Interviewer: How does a nanobody grip a site where charged and hydrophobic side chains share the same strands, flanked by loops at both ends of the chain? That is the problem posed by elongation factor 1-beta from Pyrobaculum calidifontis.

The target: MSAEVALVYRVLPESVEVDVEKLKEAIVNRLAPKYKVDKVEVEEIGFGIKALRFYIRMPESDEYSSDEVEEILRSVEGVGGFELEYFSRLSF

The starting nanobody: QLQLVESGGGLVQAGGSMRLSCAASGTIDGYLVGWHRQAPGKQRELVAKIGLDGTPSDDSVKGRFTISRDNTKNTVYLQMNSLKVEDTAVYYCAAKDSYDDIRTYWGQGTQVTVSS

Designer: It has to cover the hydrophobic surface without stranding polar groups. Every outcome and contact here reflects how a model predicts the interface, not a laboratory measurement. Each trial mutates the reference, meaning the best binder so far. Numbering runs sequentially along each chain, with no antibody scheme.

Interviewer: What does p.Leu32Ile + p.Leu52Gly do, in CDR1 and CDR2?

Designer: Predicted binding is essentially unchanged, so the start remains the reference. Neither design is placed reliably on the target, leaving no contacts to compare.

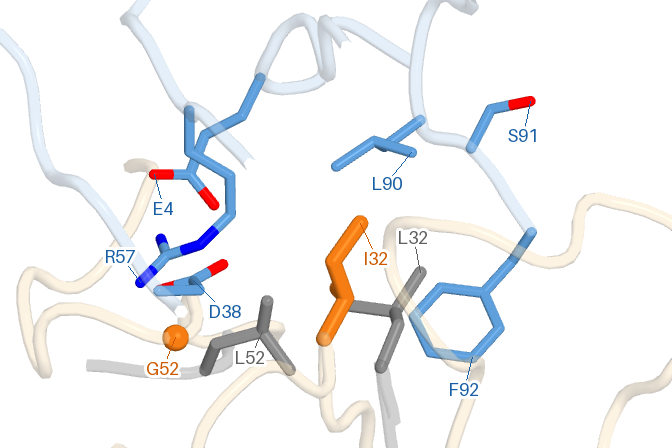
p.Leu32Ile + p.Leu52Gly, with old side chains gray, new ones orange, and target residues including Glu4, Arg57 and Phe92 blue. Each close-up shows one of several predicted models, with close polar atoms joined by dashes; the discussion ignores those that don't recur across predictions.

Interviewer: And p.Gly51Leu + p.Ser98Ala, in CDR2 and CDR3?

Designer: Predicted binding is greatly improved, and this becomes the reference. The binder now settles into a defined position, with Leu51 against target Glu4 and Ala98 against target Leu90. Both mutations add nonpolar character, which may help seat the loops, but neither can be credited alone.

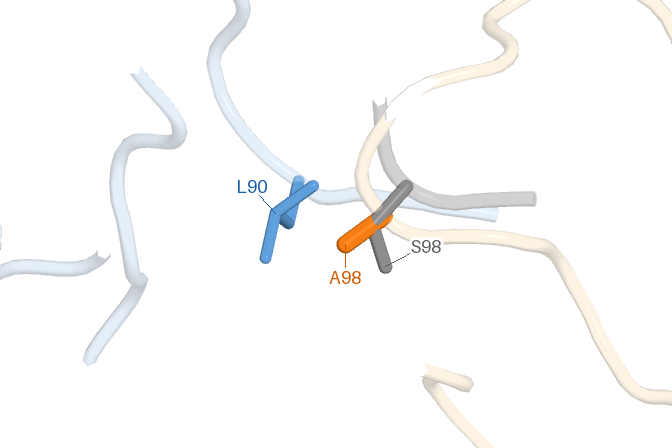
p.Ser98Ala beside target Leu90.

Interviewer: What about p.Val33Trp + p.Lys96Met, in CDR1 and CDR3?

Designer: Predicted binding is sharply reduced. In the reference, Val33 grazes target Phe92 and Lys96 hydrogen-bonds to the backbone of target Ser91, whereas the variant has no dependable placement. Tryptophan may be too bulky, though methionine also gives up a hydrogen-bond donor.

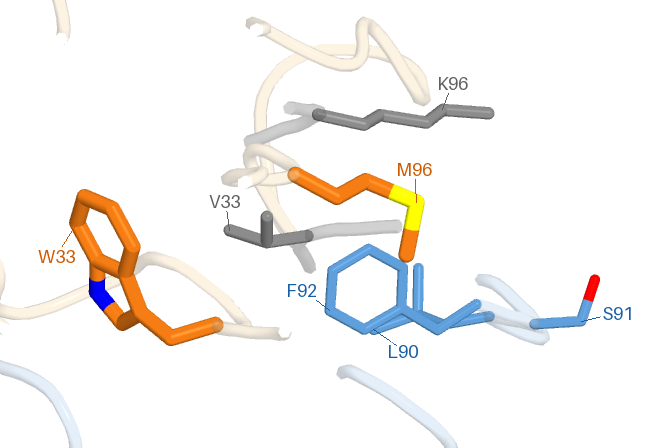
p.Val33Trp + p.Lys96Met with target Leu90, Ser91 and Phe92.

Interviewer: How does p.Leu52Ala + p.Asp101Ser fare, in CDR2 and CDR3?

Designer: It gives slightly improved predicted binding, and both mutations carry forward. Ala52 keeps a backbone hydrogen bond to target Glu4 and contact with target Arg57, but loses target Leu90. Asp101 bonds to target Tyr86 and Ser88, while Ser101 holds Tyr86 through its own backbone. Binder Lys96 trades its hydrogen bond for packing, so the small gain has no obvious single source.

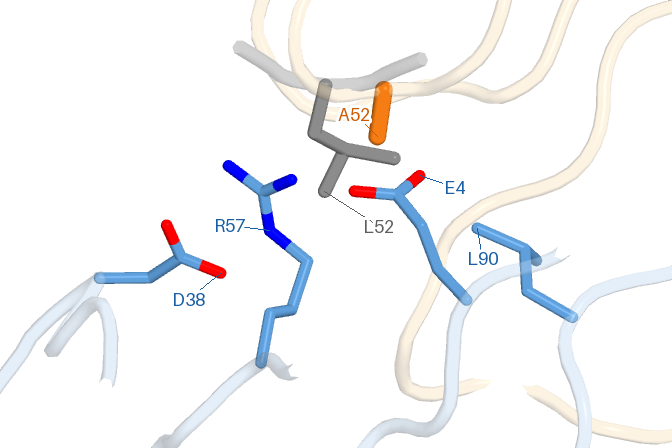
p.Leu52Ala with target Glu4, Asp38, Arg57 and Leu90.

Interviewer: What happens with p.Tyr99Val, in CDR3?

Designer: Predicted binding is reduced. Tyr99 lies across target Ala6, Val8, Asp38, Tyr55 and Tyr86, hydrogen-bonding to Asp38 and the backbone of target Ile56. Valine touches only target Lys39 and Tyr55. This patch seems to suit a broad ring with a polar tip.

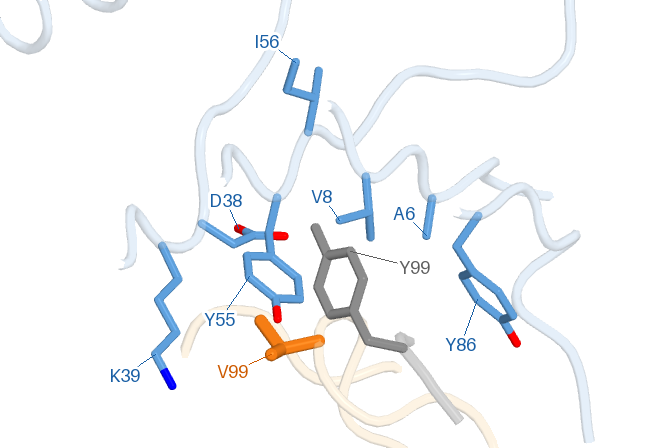
p.Tyr99Val among target residues including Val8, Asp38, Tyr55 and Ile56.

Interviewer: Take p.Val33Leu + p.Ser57Thr + p.Ala94Trp, one in each CDR.

Designer: Predicted binding is greatly reduced, and the pose becomes uncertain. In the reference, Ala94 rests against target Phe92, while Val33 and Ser57 only brush target Phe92 and Ser2, respectively. Crowding around the phenylalanine is plausible, but the mutations are not separated.

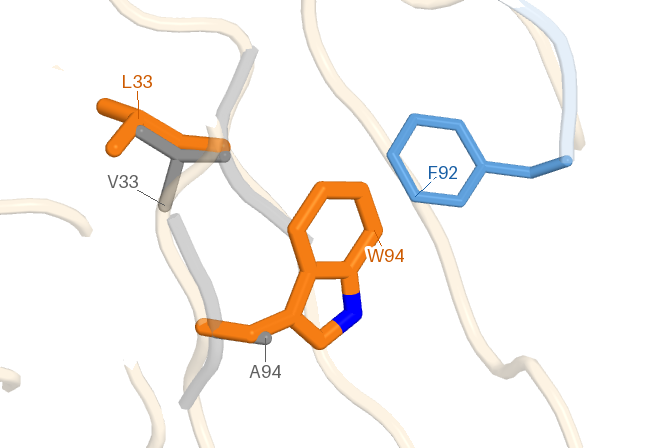
p.Val33Leu + p.Ala94Trp near target Phe92, with the old binder laid onto the new pose.

Interviewer: And p.Ala94Leu by itself?

Designer: That too leaves predicted binding far reduced, with no convincing placement. Leucine is hydrophobic like alanine, so size is the likely trouble. The space beside target Phe92 may fit little more than a methyl group.

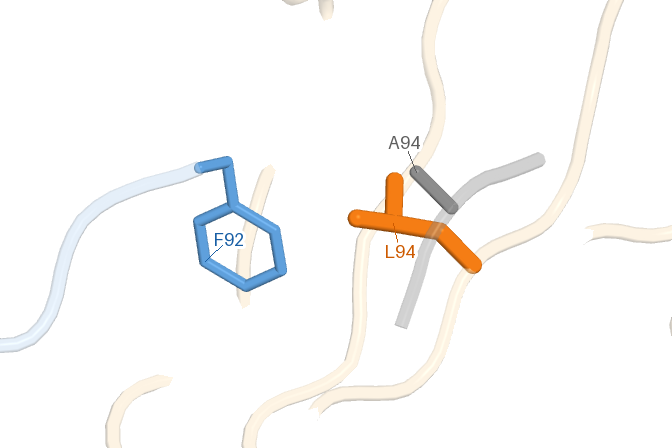
p.Ala94Leu beside target Phe92.

Interviewer: What does p.Ala98Tyr do, further along CDR3?

Designer: Predicted binding is severely reduced. Ala98 touches target Leu90, and its backbone bonds to target Tyr86. With tyrosine no reliable complex emerges, perhaps because the ring keeps the loop from approaching closely.

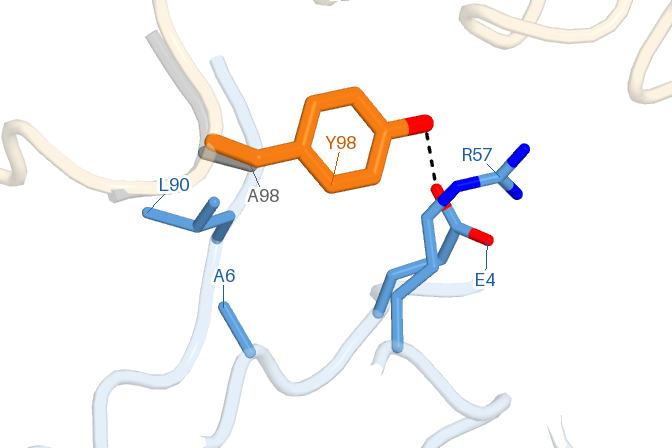
p.Ala98Tyr with target Glu4, Ala6, Arg57 and Leu90.

Interviewer: How about p.Ala52Asn + p.Asp53Glu, in CDR2?

Designer: The pair shows much reduced predicted binding. Glu53 no longer sits near the like charge of target Glu4 as Asp53 does, but position 52 loses its backbone bond to that residue. Both new side chains merely skim the target, and binder Lys49 loses its bond to target Ser2, suggesting a displaced loop.

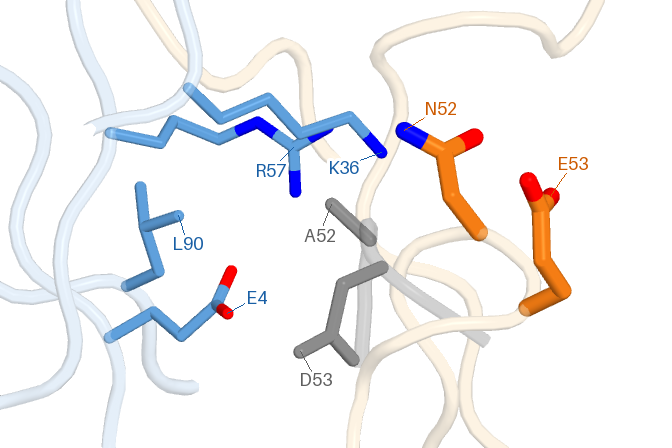
p.Ala52Asn + p.Asp53Glu with target Glu4, Lys36 and Arg57.

Interviewer: And p.Gly54Thr + p.Ser57Tyr, in the same loop?

Designer: Predicted binding is reduced. Unlike glycine, Thr54 hydrogen-bonds to target Lys36 and Arg57, while Tyr57 hardly reaches target Met1. However, the bonds from binder Lys49 to target Ser2 and from binder Ala52 to target Glu4 disappear, which may outweigh the gains.

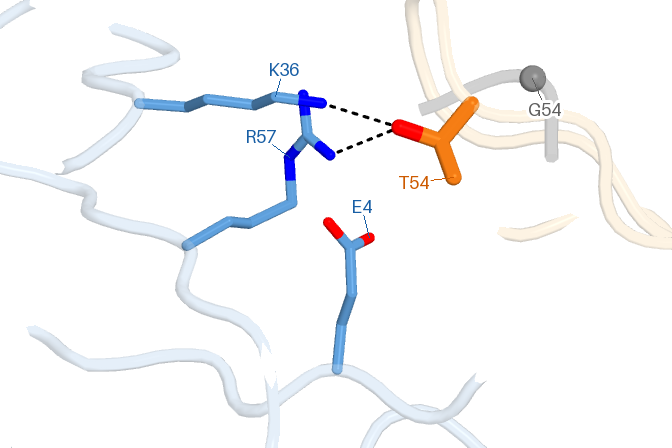
p.Gly54Thr with target Glu4, Lys36 and Arg57.

Interviewer: What comes of p.Leu32Met + p.Ser101Trp?

Designer: Predicted binding is heavily reduced, and the binder has no settled position. In the reference, Leu32 covers target Leu90, Ser91 and Phe92, and Ser101 sits against target Tyr86. Either a more flexible side chain at 32 or a bulkier one at 101 could spoil that fit.

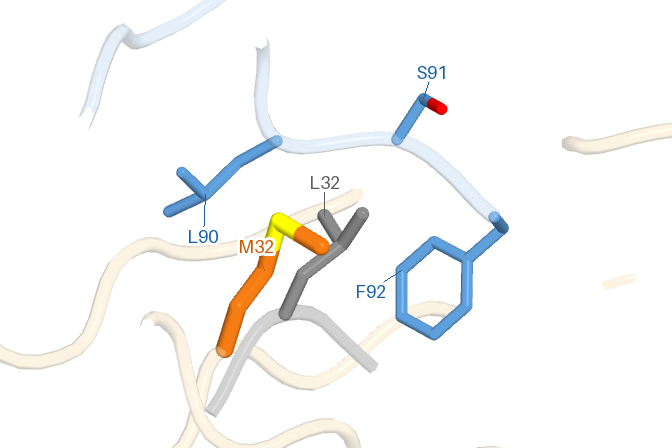
p.Leu32Met with target Leu90, Ser91 and Phe92.

Interviewer: Consider p.Leu32Ile + p.Lys96Ile + p.Asp100Gly.

Designer: Here predicted binding is far reduced, without a trustworthy pose. Leu32 and Lys96 both lie against the target's C-terminal loop, and the backbone of binder Asp100 bonds to target Tyr86. Isoleucine's branching might fit poorly, or glycine might loosen CDR3.

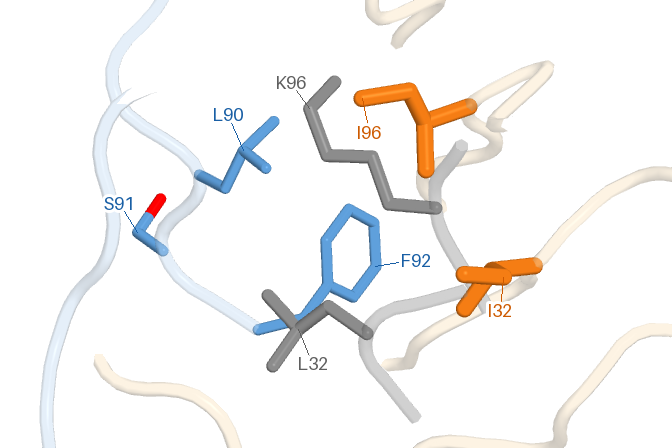
p.Leu32Ile + p.Lys96Ile with target Leu90, Ser91 and Phe92.

Interviewer: What about p.Ala52Asp + p.Asp100Met?

Designer: Predicted binding is greatly reduced, and the placement is unresolved. The original residues use their backbones to bond to target Glu4 and Tyr86, respectively. An aspartate near Glu4 could be repelled, though methionine may contribute too.

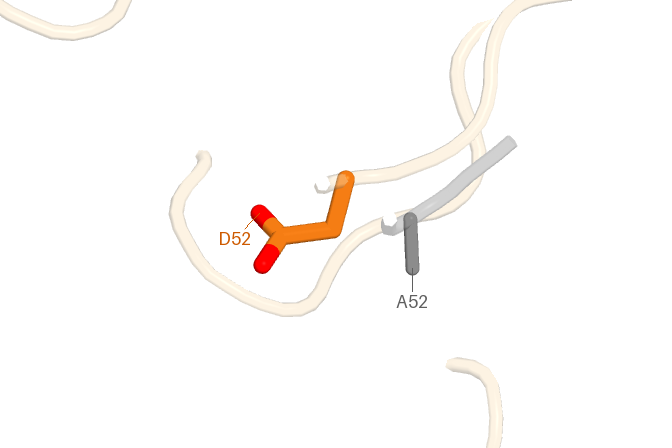
p.Ala52Asp, with the old binder laid onto the new pose and no target residue close enough to draw.

Interviewer: How does p.Ala52Leu + p.Gly54Thr + p.Pro56Glu do, all in CDR2?

Designer: Predicted binding is improved, making this the reference. The restored Leu52 meets target Asp38 instead of Glu4 and Arg57. Two previously idle positions engage: Thr54 bonds to target Arg57, and Glu56 lies against target Met1 while bonding to Ser2 and its backbone. Binder Asp53 also escapes the like charge of target Glu4. Since Thr54 appears in an earlier losing trial, its value may depend on its neighbours.

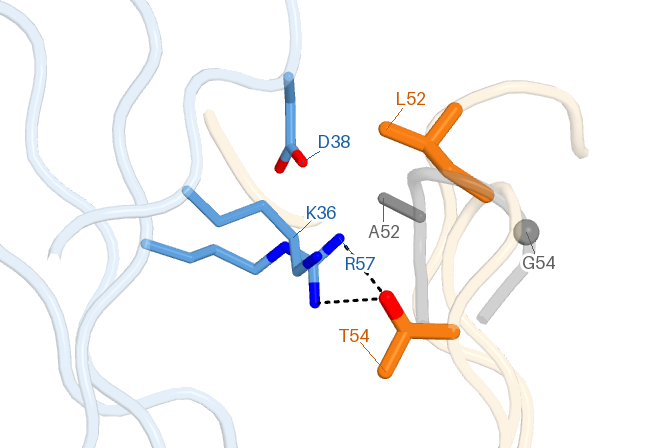
p.Ala52Leu + p.Gly54Thr with target Lys36, Asp38 and Arg57, the old binder laid onto the new pose.

Interviewer: And p.Asp58Leu + p.Lys96Gln, in CDR2 and CDR3?

Designer: Predicted binding is about unchanged, so the reference stays. Leu58 makes fuller contact with target Met1, and Gln96 bonds to target Ser91 as lysine does. Binder Glu56 loses its bonds to target Ser2, so gains and losses may cancel.

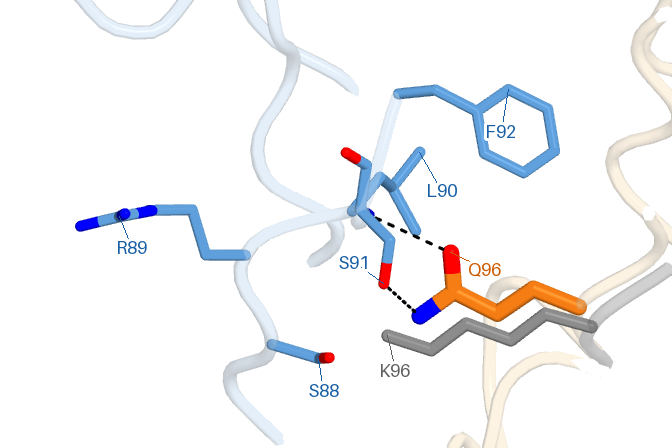
p.Lys96Gln with target Ser88 through Phe92.

Interviewer: What does p.Gly30Leu do, in CDR1?

Designer: With this mutation predicted binding is improved, and it is kept. Glycine makes no lasting contact, whereas leucine reaches target Asp38 and Lys39. Charged residues have hydrocarbon stems, and covering those probably explains the gain.

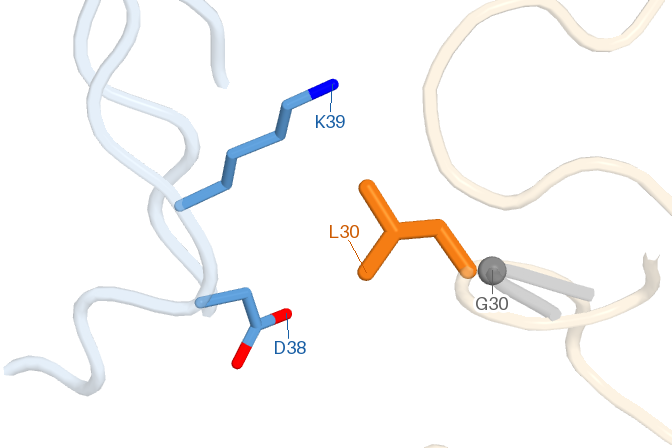
p.Gly30Leu beside target Asp38 and Lys39.

Interviewer: And p.Lys96Ser?

Designer: Predicted binding is effectively unchanged, and the reference keeps lysine. Serine loses the bond to the backbone of target Ser91, while binder Lys49 gains contact with target Phe92. Neither that bond nor the positive charge appears essential.

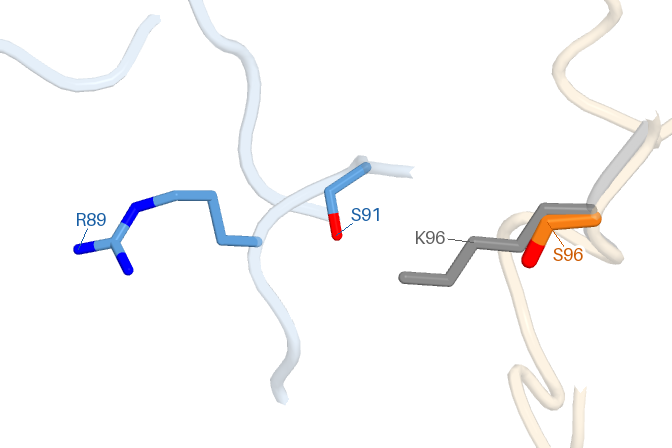
p.Lys96Ser with target Arg89 and Ser91.

Interviewer: What follows from p.Val33Tyr + p.Lys49Gln + p.Glu56Trp, in CDR1 and CDR2?

Designer: Predicted binding is strongly reduced. Tyr33 still only grazes target Phe92, Gln49 switches to the backbone of target Leu90, and Trp56 keeps just the contact with target Met1. Losing the bonds from both 49 and 56 to target Ser2 may be the cost, despite new salt bridges from binder Asp53 to target Lys36 and Arg57.

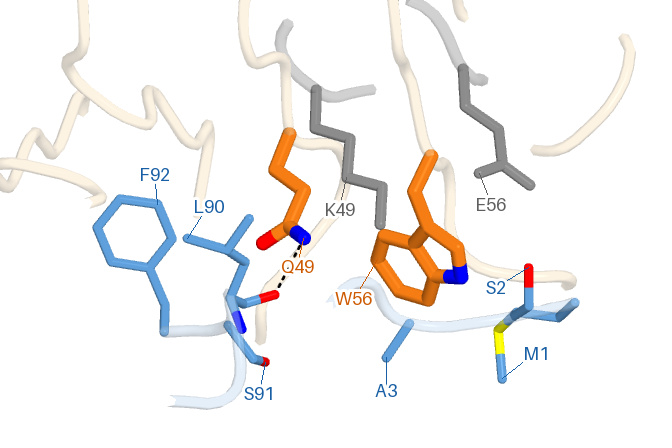
p.Lys49Gln + p.Glu56Trp with target residues including Met1, Ser2 and Leu90.

Interviewer: How about p.Leu52Phe + p.Tyr99Phe?

Designer: Predicted binding is greatly reduced. Phe52 still touches target Asp38. Phe99 retains target Ala6, Val8 and Tyr55 but loses the bonds to Asp38 and Ile56, and binder Leu30 loses target Lys39. The missing hydroxyl is a likely cause, although Phe52 could share responsibility.

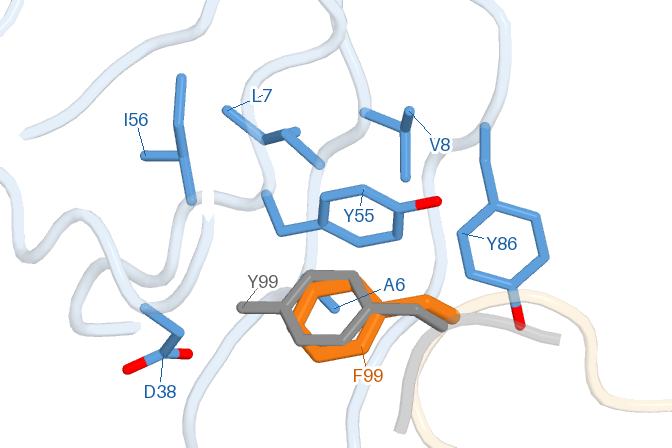
p.Tyr99Phe among target residues including Val8, Asp38, Tyr55 and Ile56.

Interviewer: Which design ranks highest overall?

Designer: The one carrying p.Gly30Leu + p.Gly51Leu + p.Gly54Thr + p.Pro56Glu + p.Ser98Ala + p.Asp101Ser. Its predicted binding is greatly improved over the start, and its interface is modelled with confidence.

Its sequence: QLQLVESGGGLVQAGGSMRLSCAASGTIDLYLVGWHRQAPGKQRELVAKILLDTTESDDSVKGRFTISRDNTKNTVYLQMNSLKVEDTAVYYCAAKDAYDSIRTYWGQGTQVTVSS

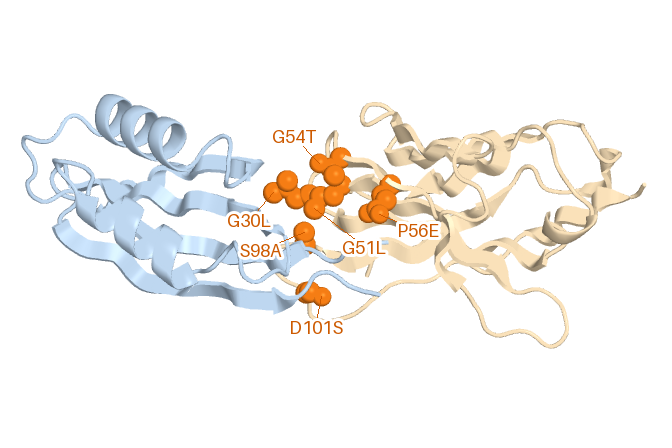
The final complex, with the target pale blue, the binder pale orange and side chains that differ from the start as orange spheres.

Interviewer: So what does this target want from a binder?

Designer: On the target's strands, the predictions favor binder Tyr99, its ring on the hydrophobic patch and its hydroxyl available to target Asp38 and the Ile56 backbone. Around it, binder leucines at 30, 51 and 52 lie against charged residues, Thr54 bonds to target Lys36 and Arg57, and the backbone of Ser101 holds target Tyr86.

At the target's N-terminus, they favor long polar side chains, binder Lys49 and Glu56, which cover target Met1 and bond to Ser2. At its C-terminus, binder Leu32, Ala94 and framework His36 and Leu46 surround target Phe92, while position 96 tolerates other polar residues.

Single mutations argue for keeping 94 and 98 small and against shrinking 99 to valine. Combined ones suggest, less firmly, avoiding bulk at 33, an acid at 52, and any loss of the Tyr99 hydroxyl.